A binder for this site on PhoU, the phosphate-specific transport system accessory protein from Bacillota, has to cope with two kinds of chemistry. One end of the helical surface is crowded with acidic side chains, with an arginine among them. Farther along lie leucines, valines and an isoleucine, bordered by a loop with exposed backbone. How can a small protein suit both?

The target sequence: MVISINGEKEKDRASAALLKMGEAAKETLQLSVQALRNQDAELARKVIEQDDVIDNYQIVIEEEVSRLAAYEPATSMEYKRQIAMVKIASDLERVGDYASNIASVVLKIKKDPLIKPLIHIPQLAALAIQMLTAALKAFIEWNSDLAEAVCKRDDEADDLYELISEELVTIVGSGVSQKEVNQAIWLLQVAEWLERAADHATNIGEETVHIITGKRIKY

The starting minibinder: RRRRRRWAAFERLLEAILRNNGDAFGFNFSEEQIAKVLQKLKERGPEDVLNLSPEELREFLRQ

The predicted pose of the binder on its target:
């Protein structure tokens, strides 16, 4: 193995940390929705505890980028890539926050029956996770076509959000208890946080396209 | 665009609650009062109200 001194080995370290942060954020988001669907308070508490792991990866990435970026001209592609990793870590930290918020709703609903089986909320979560996975892959592999493909899936996330909102409106329109009203509000918030997670995947894709092509394309 | 979609969804949910579940939410609103509340929310904007807990929302609506 021929090791390039300072740059390539340290770049691998920051990129590796970003990928691990992405895996932690996706896992935490998936577990939060599993906890909600199953009303699993113990899993919800674990999800909330895992937010510290995501925050720690963000710190590691910021420190590594600060050290490595000092060796790069501000106009270089490597400098831009390093700065983008900090921006992407901020996006992933937000995803972790949304997972914690969803887990907190599990604890607030306690053992009260869910007002409906959760079908579209898990689908929206799966879509957000797929978009995050593809967005991170596109960034690491410097693949603008994949990044654009991720951004185009935002319409699917919007459609699922709208469907969930319509289902909740229908339920409360039939006349429900105060506990069921509270739950409907919380479930719309859950759908919003999942749609925001998908939006953050779109932001990662847009940043990747912009750095590679110089184009700022709205999707 | 996304803010408008999220706001529209929240407004529709709140309207359905107020029309069909006022007692459960702690309010007995007439149609005129519902219209005024929805207008008040439109004027305030979504950033101030979308993340309120149900209890916080009830307190806001009592103002």
């Amino acid at each position: 193995m021929v090791i390039s001194i300072n740059g390539e080995k340290e770049k691998d370290r920051a990129s590796a940390a970003l990928l691990k942060m992405g895996e932690a954020a996706k896992e935490t988001l998936q577990l939060s929705v599993q906890a909600l669907r199953n009303q699993d308070a113990e899993l919800a508490r674990k999800v909330i505890e895992q937010d510290d792991v995501i925050d720690n990866y963000q710190i590691v990435i910021e420190e590594e980028v600060s050290r490595l970026a000092a060796y790069e001209p501000a106009t270089s592609m490597e400098y831009k890539r390093q700065i983008a990793m900090v921006k992407i870590a901020s996006d992933l930290e937000r995803v972790g926050d949304y997972a914690s918020n969803i887990a907190s709703v599990v604890l607030k609903i306690k053992k009260d029956p869910l007002i409906k089986p959760l079908i579209h909320i898990p689908q929206l979560a799966a879509l957000a996770i797929q978009m995050l996975t593809a967005a991170l892959k596109a960034f690491i592999e410097w693949n603008s076509d994949l990044a654009e493909a991720v951004c185009k899936r935002d319409d699917e996330a919007d459609d699922l959000y709208e469907l969930i909102s319509e289902e909740l409106v229908t339920i409360v329109g039939s006349g429900v208890s105060q506990k069921e009203v509270n739950q409907a509000i919380w479930l719309l918030q859950v759908a919003e946080w999942l749609e925001r997670a998908a939006d953050h995947a779109t932001n990662i894709g847009e940043e990747t396209v912009h750095i590679i092509t110089g184009k700022r394309i709205k999707y | 665009r996304r803010r408008r979609r999220r706001w529209a969804a929240f407004e529709r949910l709140l309207e359905a609650i107020l029309r069909n579940n006022g007692d459960a939410f702690g309010f007995n609103f007439s149609e005129e009062q519902i219209a005024k509340v929805l207008q008040k929310l439109k004027e305030r904007g979504p950033e101030d109200v979308l993340n309120l807990s149900p209890e916080e929302l009830r307190e806001f609506l009592r103002q």

Every structure and binding effect described here is a computed prediction, not a measurement. The binder has 63 residues, so any residue numbered above that belongs to the target. At the start, the binder's long first helix runs along the site, with arginines at the acidic end and Leu13 and Ile17 on the hydrophobic patch, while Pro54 and its neighbors add a second area of contact. Each round applies its substitutions to the running best and is compared with it.

What happens with Phe25Gly + Arg58Lys? Predicted affinity falls. Phe25 originally rests on the target's Val181 and Arg58 hydrogen-bonds to Asn182, but the variant cannot be placed reliably. Glycine removes a hydrophobic side chain and may loosen the helix, while lysine has a shorter reach than arginine. Either could be responsible.

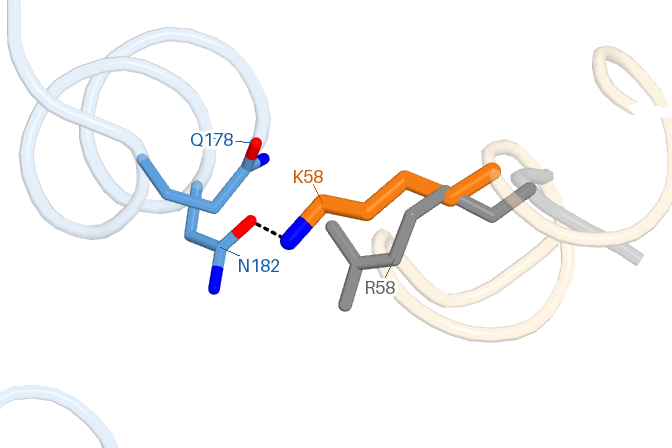
Arg58Lys near target Gln178 and Asn182, with the old side chain in gray, the new one in orange and target residues in blue. Dashes in these pictures mark polar contacts in a single prediction; the description keeps to bonds found in a majority of the models.

How does Asn21Leu + Phe25Val fare? The pair is predicted to be deleterious, and no dependable binding geometry emerges. Both original residues touch Val181, and Asn21 also hydrogen-bonds to the backbone of Val176. A leucine side chain cannot make that bond, and valine offers less surface than phenylalanine, so both are plausible costs.

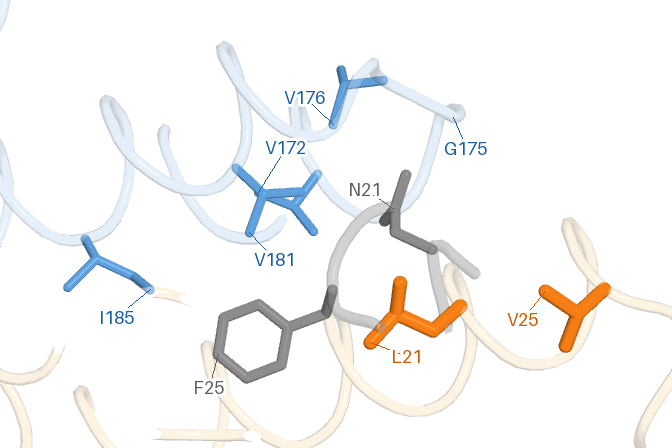
Asn21Leu + Phe25Val beside target Val172, Gly175, Val176, Val181 and Ile185.

What does Ala16Leu do? Predicted affinity decreases sharply. Ala16 only grazes the target's Val169, Val172 and Gly173, and with leucine there the complex becomes uncertain. Light contact can look like room to grow, but the likely reading is that the helices pass too close here for a larger side chain.

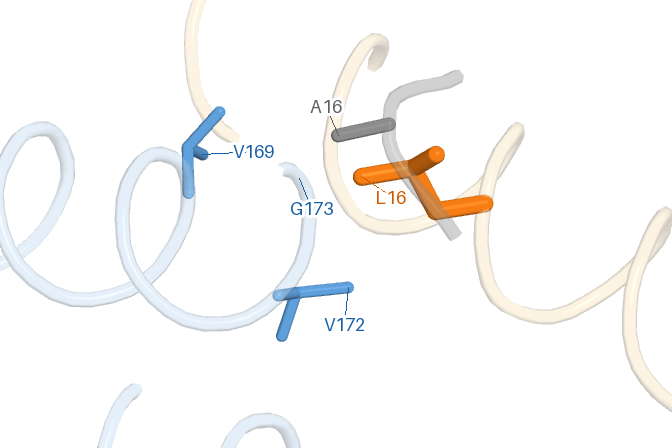
Ala16Leu opposite target Val169, Val172 and Gly173.

And Arg6Trp + Ala9Tyr + Asn21Val + Pro54Gln? The calculation disfavors the set and gives no trustworthy arrangement for it. It removes the side chains that form Arg6's salt bridge to Glu195 and Asn21's bond to the loop, puts a large ring where Ala9 meets Tyr161, and replaces the proline lying against Asn182, Ile185 and Trp186. No single substitution can be blamed.

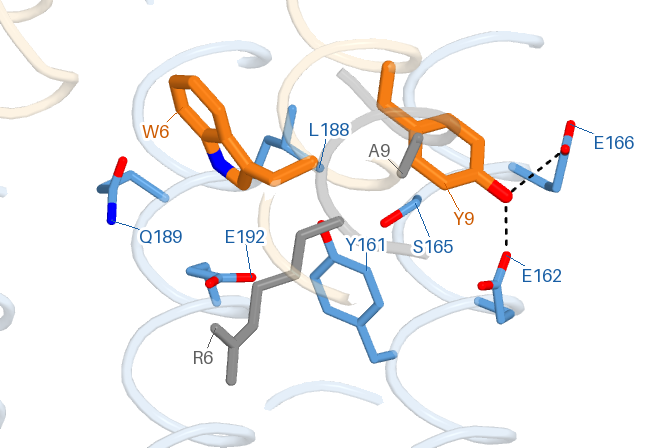
Arg6Trp + Ala9Tyr among target residues including Tyr161, Ser165, Leu188 and Glu192.

What comes of Trp7Phe + Asn20Tyr? The modelled interface improves, and this becomes the running best. Position 7 has no lasting target contact with either ring, and Tyr20 lies against Gly173 as asparagine did. Elsewhere, Arg5 gains a salt bridge to Asp158, Arg6 gains one to Asp199, and Arg58 meets Gln178. A flat ring may cover the exposed glycine well, or the binder may settle differently, but the two substitutions cannot be separated.

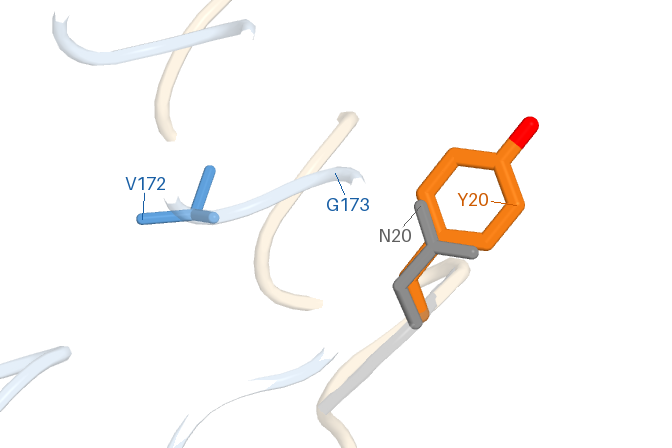
Asn20Tyr next to target Val172 and Gly173.

Does Arg5Lys make a difference? It is predicted to be neutral, so arginine stays. Lysine keeps the salt bridge to Asp158 while giving up arginine's packing against Asp158 and Glu162, which suggests that the charge matters more here than the extra surface.

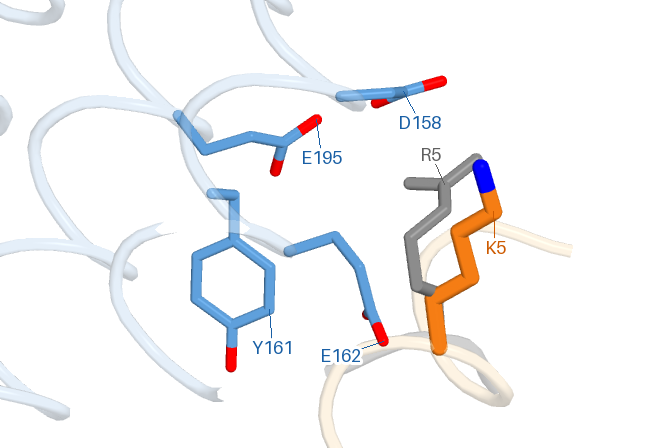
Arg5Lys with target Asp158, Tyr161, Glu162 and Glu195.

What is the effect of Pro54Ser? The modelled interface deteriorates. Proline's ring sits against Asn182, Ile185 and Trp186, whereas serine merely brushes Gln178. Asn21 also loses Gly175, Phe25 loses Val181, and Leu50's backbone no longer bonds to Gln189. A small polar side chain seems a poor substitute for a rigid nonpolar ring that helps seat the binder.

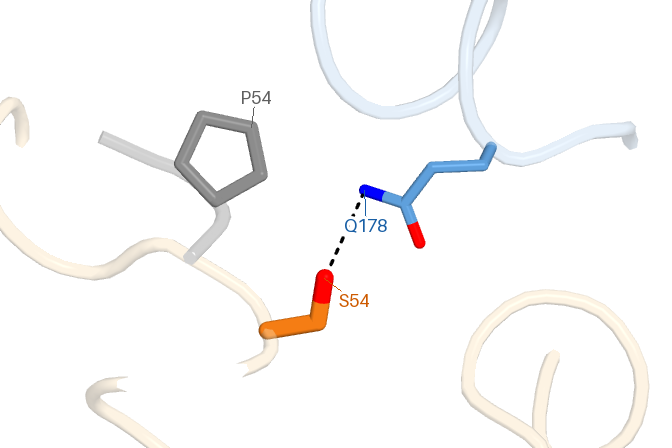
Pro54Ser near target Gln178, with the old binder overlaid on the new pose.

Where does Arg2Lys lead? Predicted affinity rises, and Lys2 is carried forward. Arginine forms salt bridges with Asp154, Glu195 and Asp199. Lysine bridges to Asp154, Asp158 and Glu195 and still leans on Asp199. Since the charge is unchanged, the gain may come from how lysine's compact tip fits among these carboxylates.

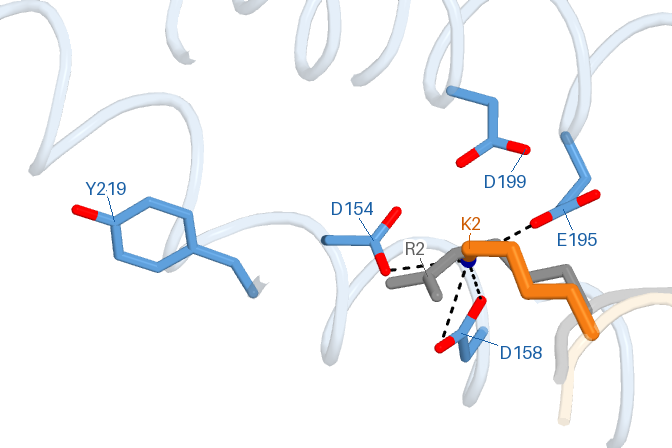
Arg2Lys amid target Asp154, Asp158, Glu195, Asp199 and Tyr219.

What about Ile17Phe + Pro54Lys? This pair is strongly disfavored by the calculation, which finds no convincing placement for it. Ile17 normally nestles among Val172, Val181 and Ile185, where a phenyl ring may be too bulky. Lysine replaces the proline with a flexible, charged chain beside Ile185 and Trp186. Either or both could do the damage.

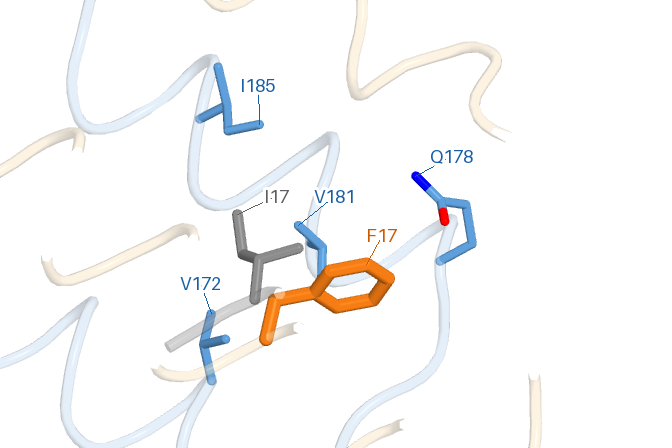
Ile17Phe with target Val172, Gln178, Val181 and Ile185.

How does Ala16Leu behave on the present running best? Predicted affinity falls steeply once again. Alanine's faint contact with Val169 and Val172 gives way to an unresolved complex. The same result in a different background supports the inference that space is tight here.

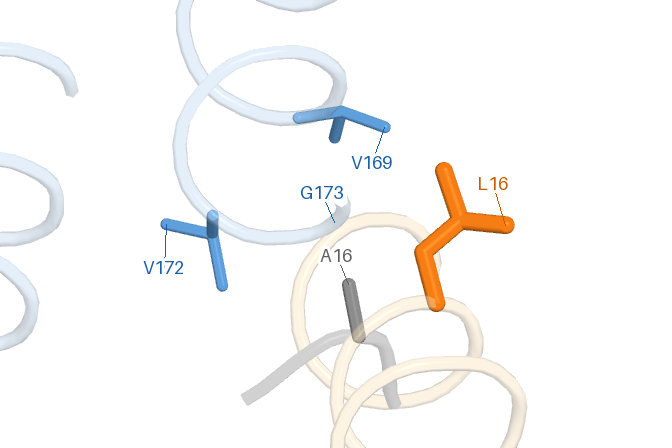
Ala16Leu facing target Val169, Val172 and Gly173.

What follows from Arg5Ile + Asn21Glu? The modelled interface deteriorates badly. Ile5 touches Glu162 but cannot keep the salt bridge to Asp158. Glu21 remains at the loop, with backbone bonds modelled to Gly175 and Val176 instead of Val172 and Val176, and it loses Val181. Arg12's bridge to Glu162 and Ala24's contact with Gln178 also disappear. Both substitutions make the binder less positive, which probably suits this acidic site poorly.

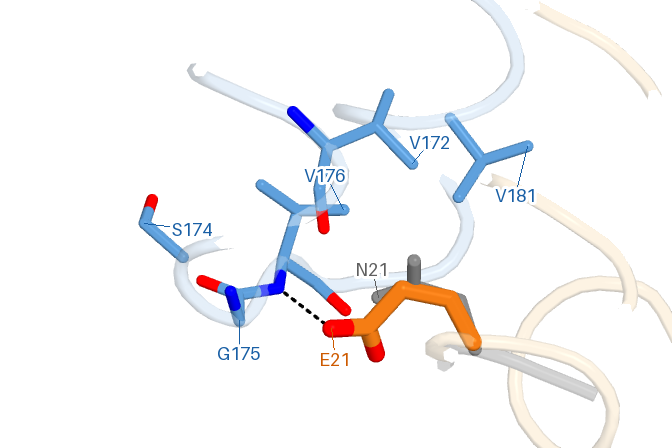
Asn21Glu beside target Val172, Ser174, Gly175, Val176 and Val181.

How does Arg5Ala + Phe25Lys turn out? It is predicted to be strongly deleterious, and the binder's position is left in doubt. Alanine cannot pair with Asp158 as Arg5 does, and lysine brings a charge to where Phe25 covers Val181 and Ile185. The pair plausibly weakens both ends of the helix's grip.

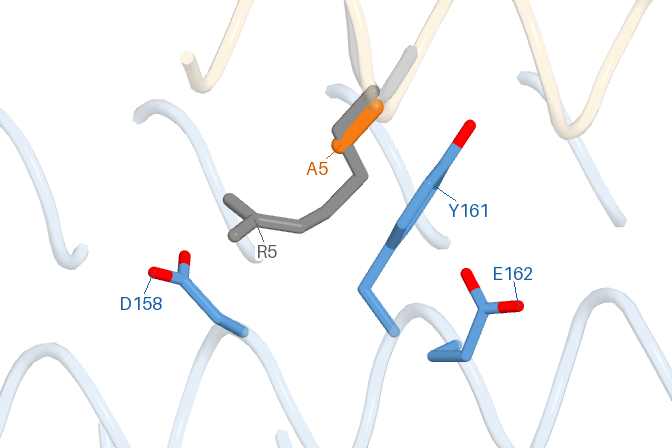
Arg5Ala near target Asp158, Tyr161 and Glu162.

What does Ala24Asn change? Predicted affinity decreases markedly. Asparagine keeps alanine's contact with Gln178 and adds a hydrogen bond to its backbone, while Phe10 picks up Leu188. However, Arg6 loses its bridge to Asp199, Asn21 loses Gly175 and Phe25 loses Ile185. Accommodating the larger residue may shift the helix, costing more than the new bond returns.

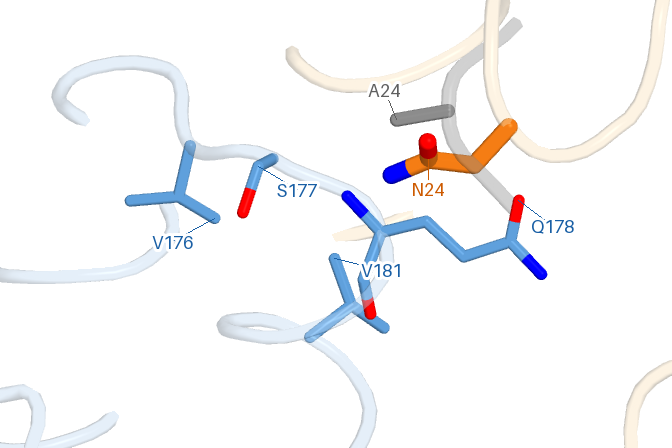
Ala24Asn with target Val176, Ser177, Gln178 and Val181.

And Arg6Tyr? The calculation favors it, and it joins the running best. Arg6 bridges to Glu195 and Asp199, but its charge sits close to the target's Arg196. Tyrosine keeps the contacts with Tyr161, Glu192 and Arg196, and both touches and hydrogen-bonds to Glu195, so it may fill the space without the repulsion. Elsewhere, Lys2 settles against Glu195, the binder's Arg3 comes near Arg196, and Asn21 loses its bond to Val172.

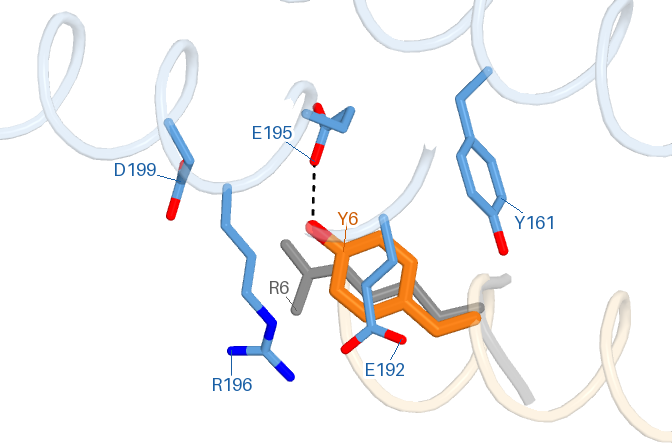
Arg6Tyr among target Tyr161, Glu192, Glu195, Arg196 and Asp199.

What results from Arg1Ser + Asp23Glu + Glu43Asp + Leu52Met? Predicted affinity increases, and all four are kept. Positions 1, 23 and 43 make no consistent target contact before or after, and Met52 bonds to Gln189 through its backbone just as leucine did. Phe10 regains Leu188 and Asn21 recovers its bond to Val172, but the contacts do not reveal which substitution helps or why.

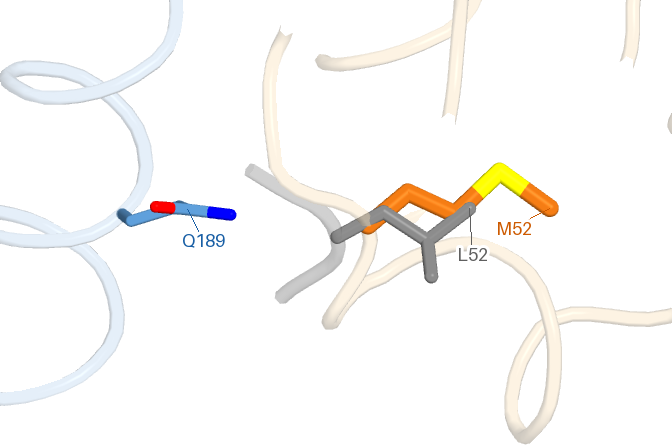
Leu52Met beside target Gln189.

How does Tyr6Arg + Asn21Ser compare? Predicted affinity is about level, and the running best stands. Arg6 forms a salt bridge to Glu195 and again lies near Arg196. Ser21 preserves the backbone bonds to Val172 and Val176, though not the packing against Gly175 and Val181. The binder's Glu47 gains a bridge to Arg196, while Lys2 loses its packing against Glu195. Since tyrosine was favored on its own, the serine or the new bridge may offset its removal.

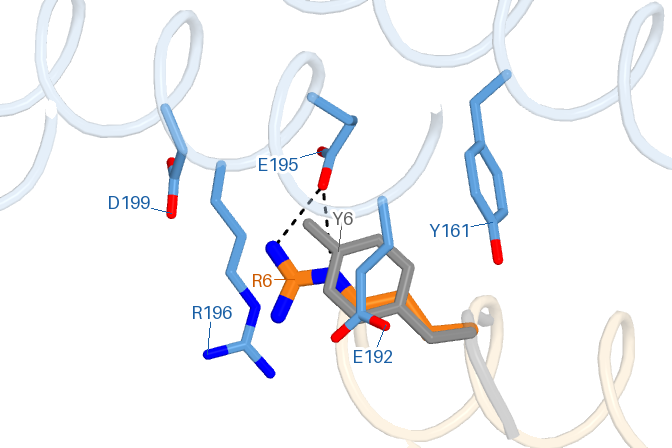
Tyr6Arg with target Tyr161, Glu192, Glu195, Arg196 and Asp199.

What happens with Tyr6Arg + Ile17Phe + Ala24His + Pro54His? Predicted affinity falls a long way, with no reliable complex to inspect. Besides removing the tyrosine that bonds to Glu195, the set puts larger rings at Ile17's hydrophobic seat, at Ala24's light contact with the loop and Gln178, and at Pro54's place by Trp186. Crowding is a reasonable guess, though the individual shares are unknown.

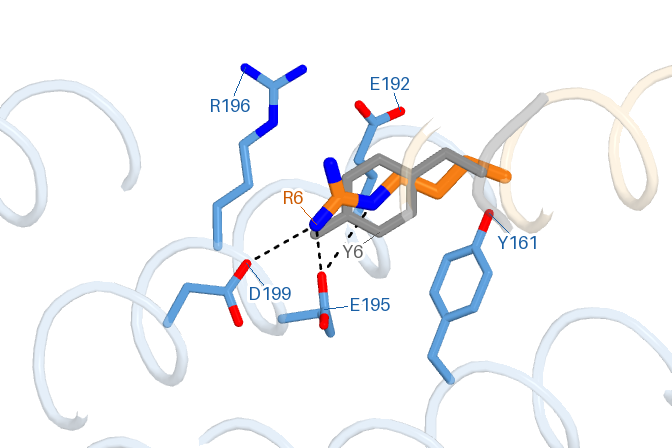
Tyr6Arg shown against target Tyr161, Glu192, Glu195, Arg196 and Asp199.

Where does Asn21Ser + Leu41Phe + Leu50Ala + Met52Ile lead? The modelled interface deteriorates. Ser21 keeps the backbone bonds to Val172 and Val176, and position 41 has no regular target contact either way. Positions 50 and 52 both lose their backbone bonds to Gln189, with Ala50 only skimming Glu192 and Ile52 skimming Ile185. Phe10 gains Ile185 and Ala24 gains Gln178, but Phe25 loses Ile185 and Arg58 its bond to Asn182. The new side chains may reposition the backbone that faces Gln189.

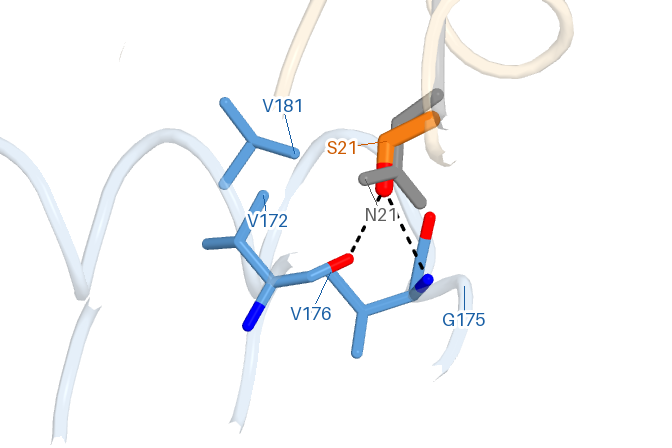
Asn21Ser near target Val172, Gly175, Val176 and Val181.

The best design overall carries Arg1Ser + Arg2Lys + Arg6Tyr + Trp7Phe + Asn20Tyr + Asp23Glu + Glu43Asp + Leu52Met. The calculation strongly favors it over the start and models its interface with confidence.

Its sequence: SKRRRYFAAFERLLEAILRYNGEAFGFNFSEEQIAKVLQKLKDRGPEDVLNMSPEELREFLRQ

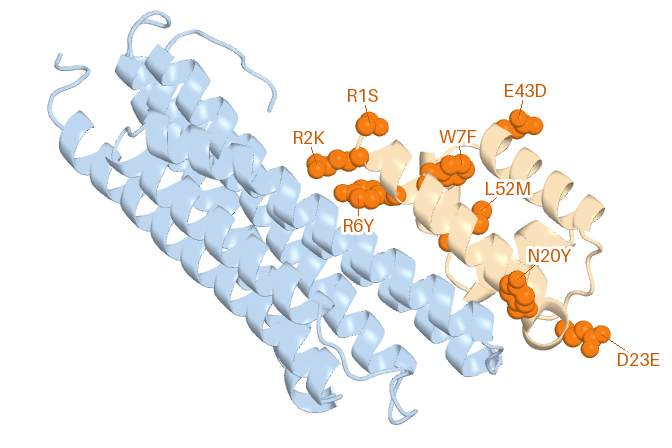
The whole final complex, with the target in pale blue, the binder in pale orange and side chains that differ from the start as orange spheres.

At the acidic end of this site, the predictions favor positive binder side chains: lysine at position 2 among Asp154, Asp158 and Glu195, and arginine or lysine at 5 for Asp158, with Arg12 pairing with Glu162. Position 6 also borders the target's Arg196, and there they prefer tyrosine, which packs and hydrogen-bonds without a charge.

The modelled hydrophobic contact rests on Phe10, Leu13, Ile17, Phe25 and Pro54. Only the proline is tested alone, and Phe10 and Leu13 are never varied. At the edges, the favored designs have tyrosine at 20 over Gly173, a small neutral hydrogen-bonding residue at 21 (asparagine, or possibly serine), and a backbone at 50 and 52 that reaches Gln189.

The predictions argue against enlarging Ala16 or Ala24 and against replacing Pro54. With less certainty, because the substitutions come in groups, they also discourage an aromatic ring at 17, an acidic or hydrophobic residue at 21, a smaller or charged residue at 25, and loss of the positive charge at 5.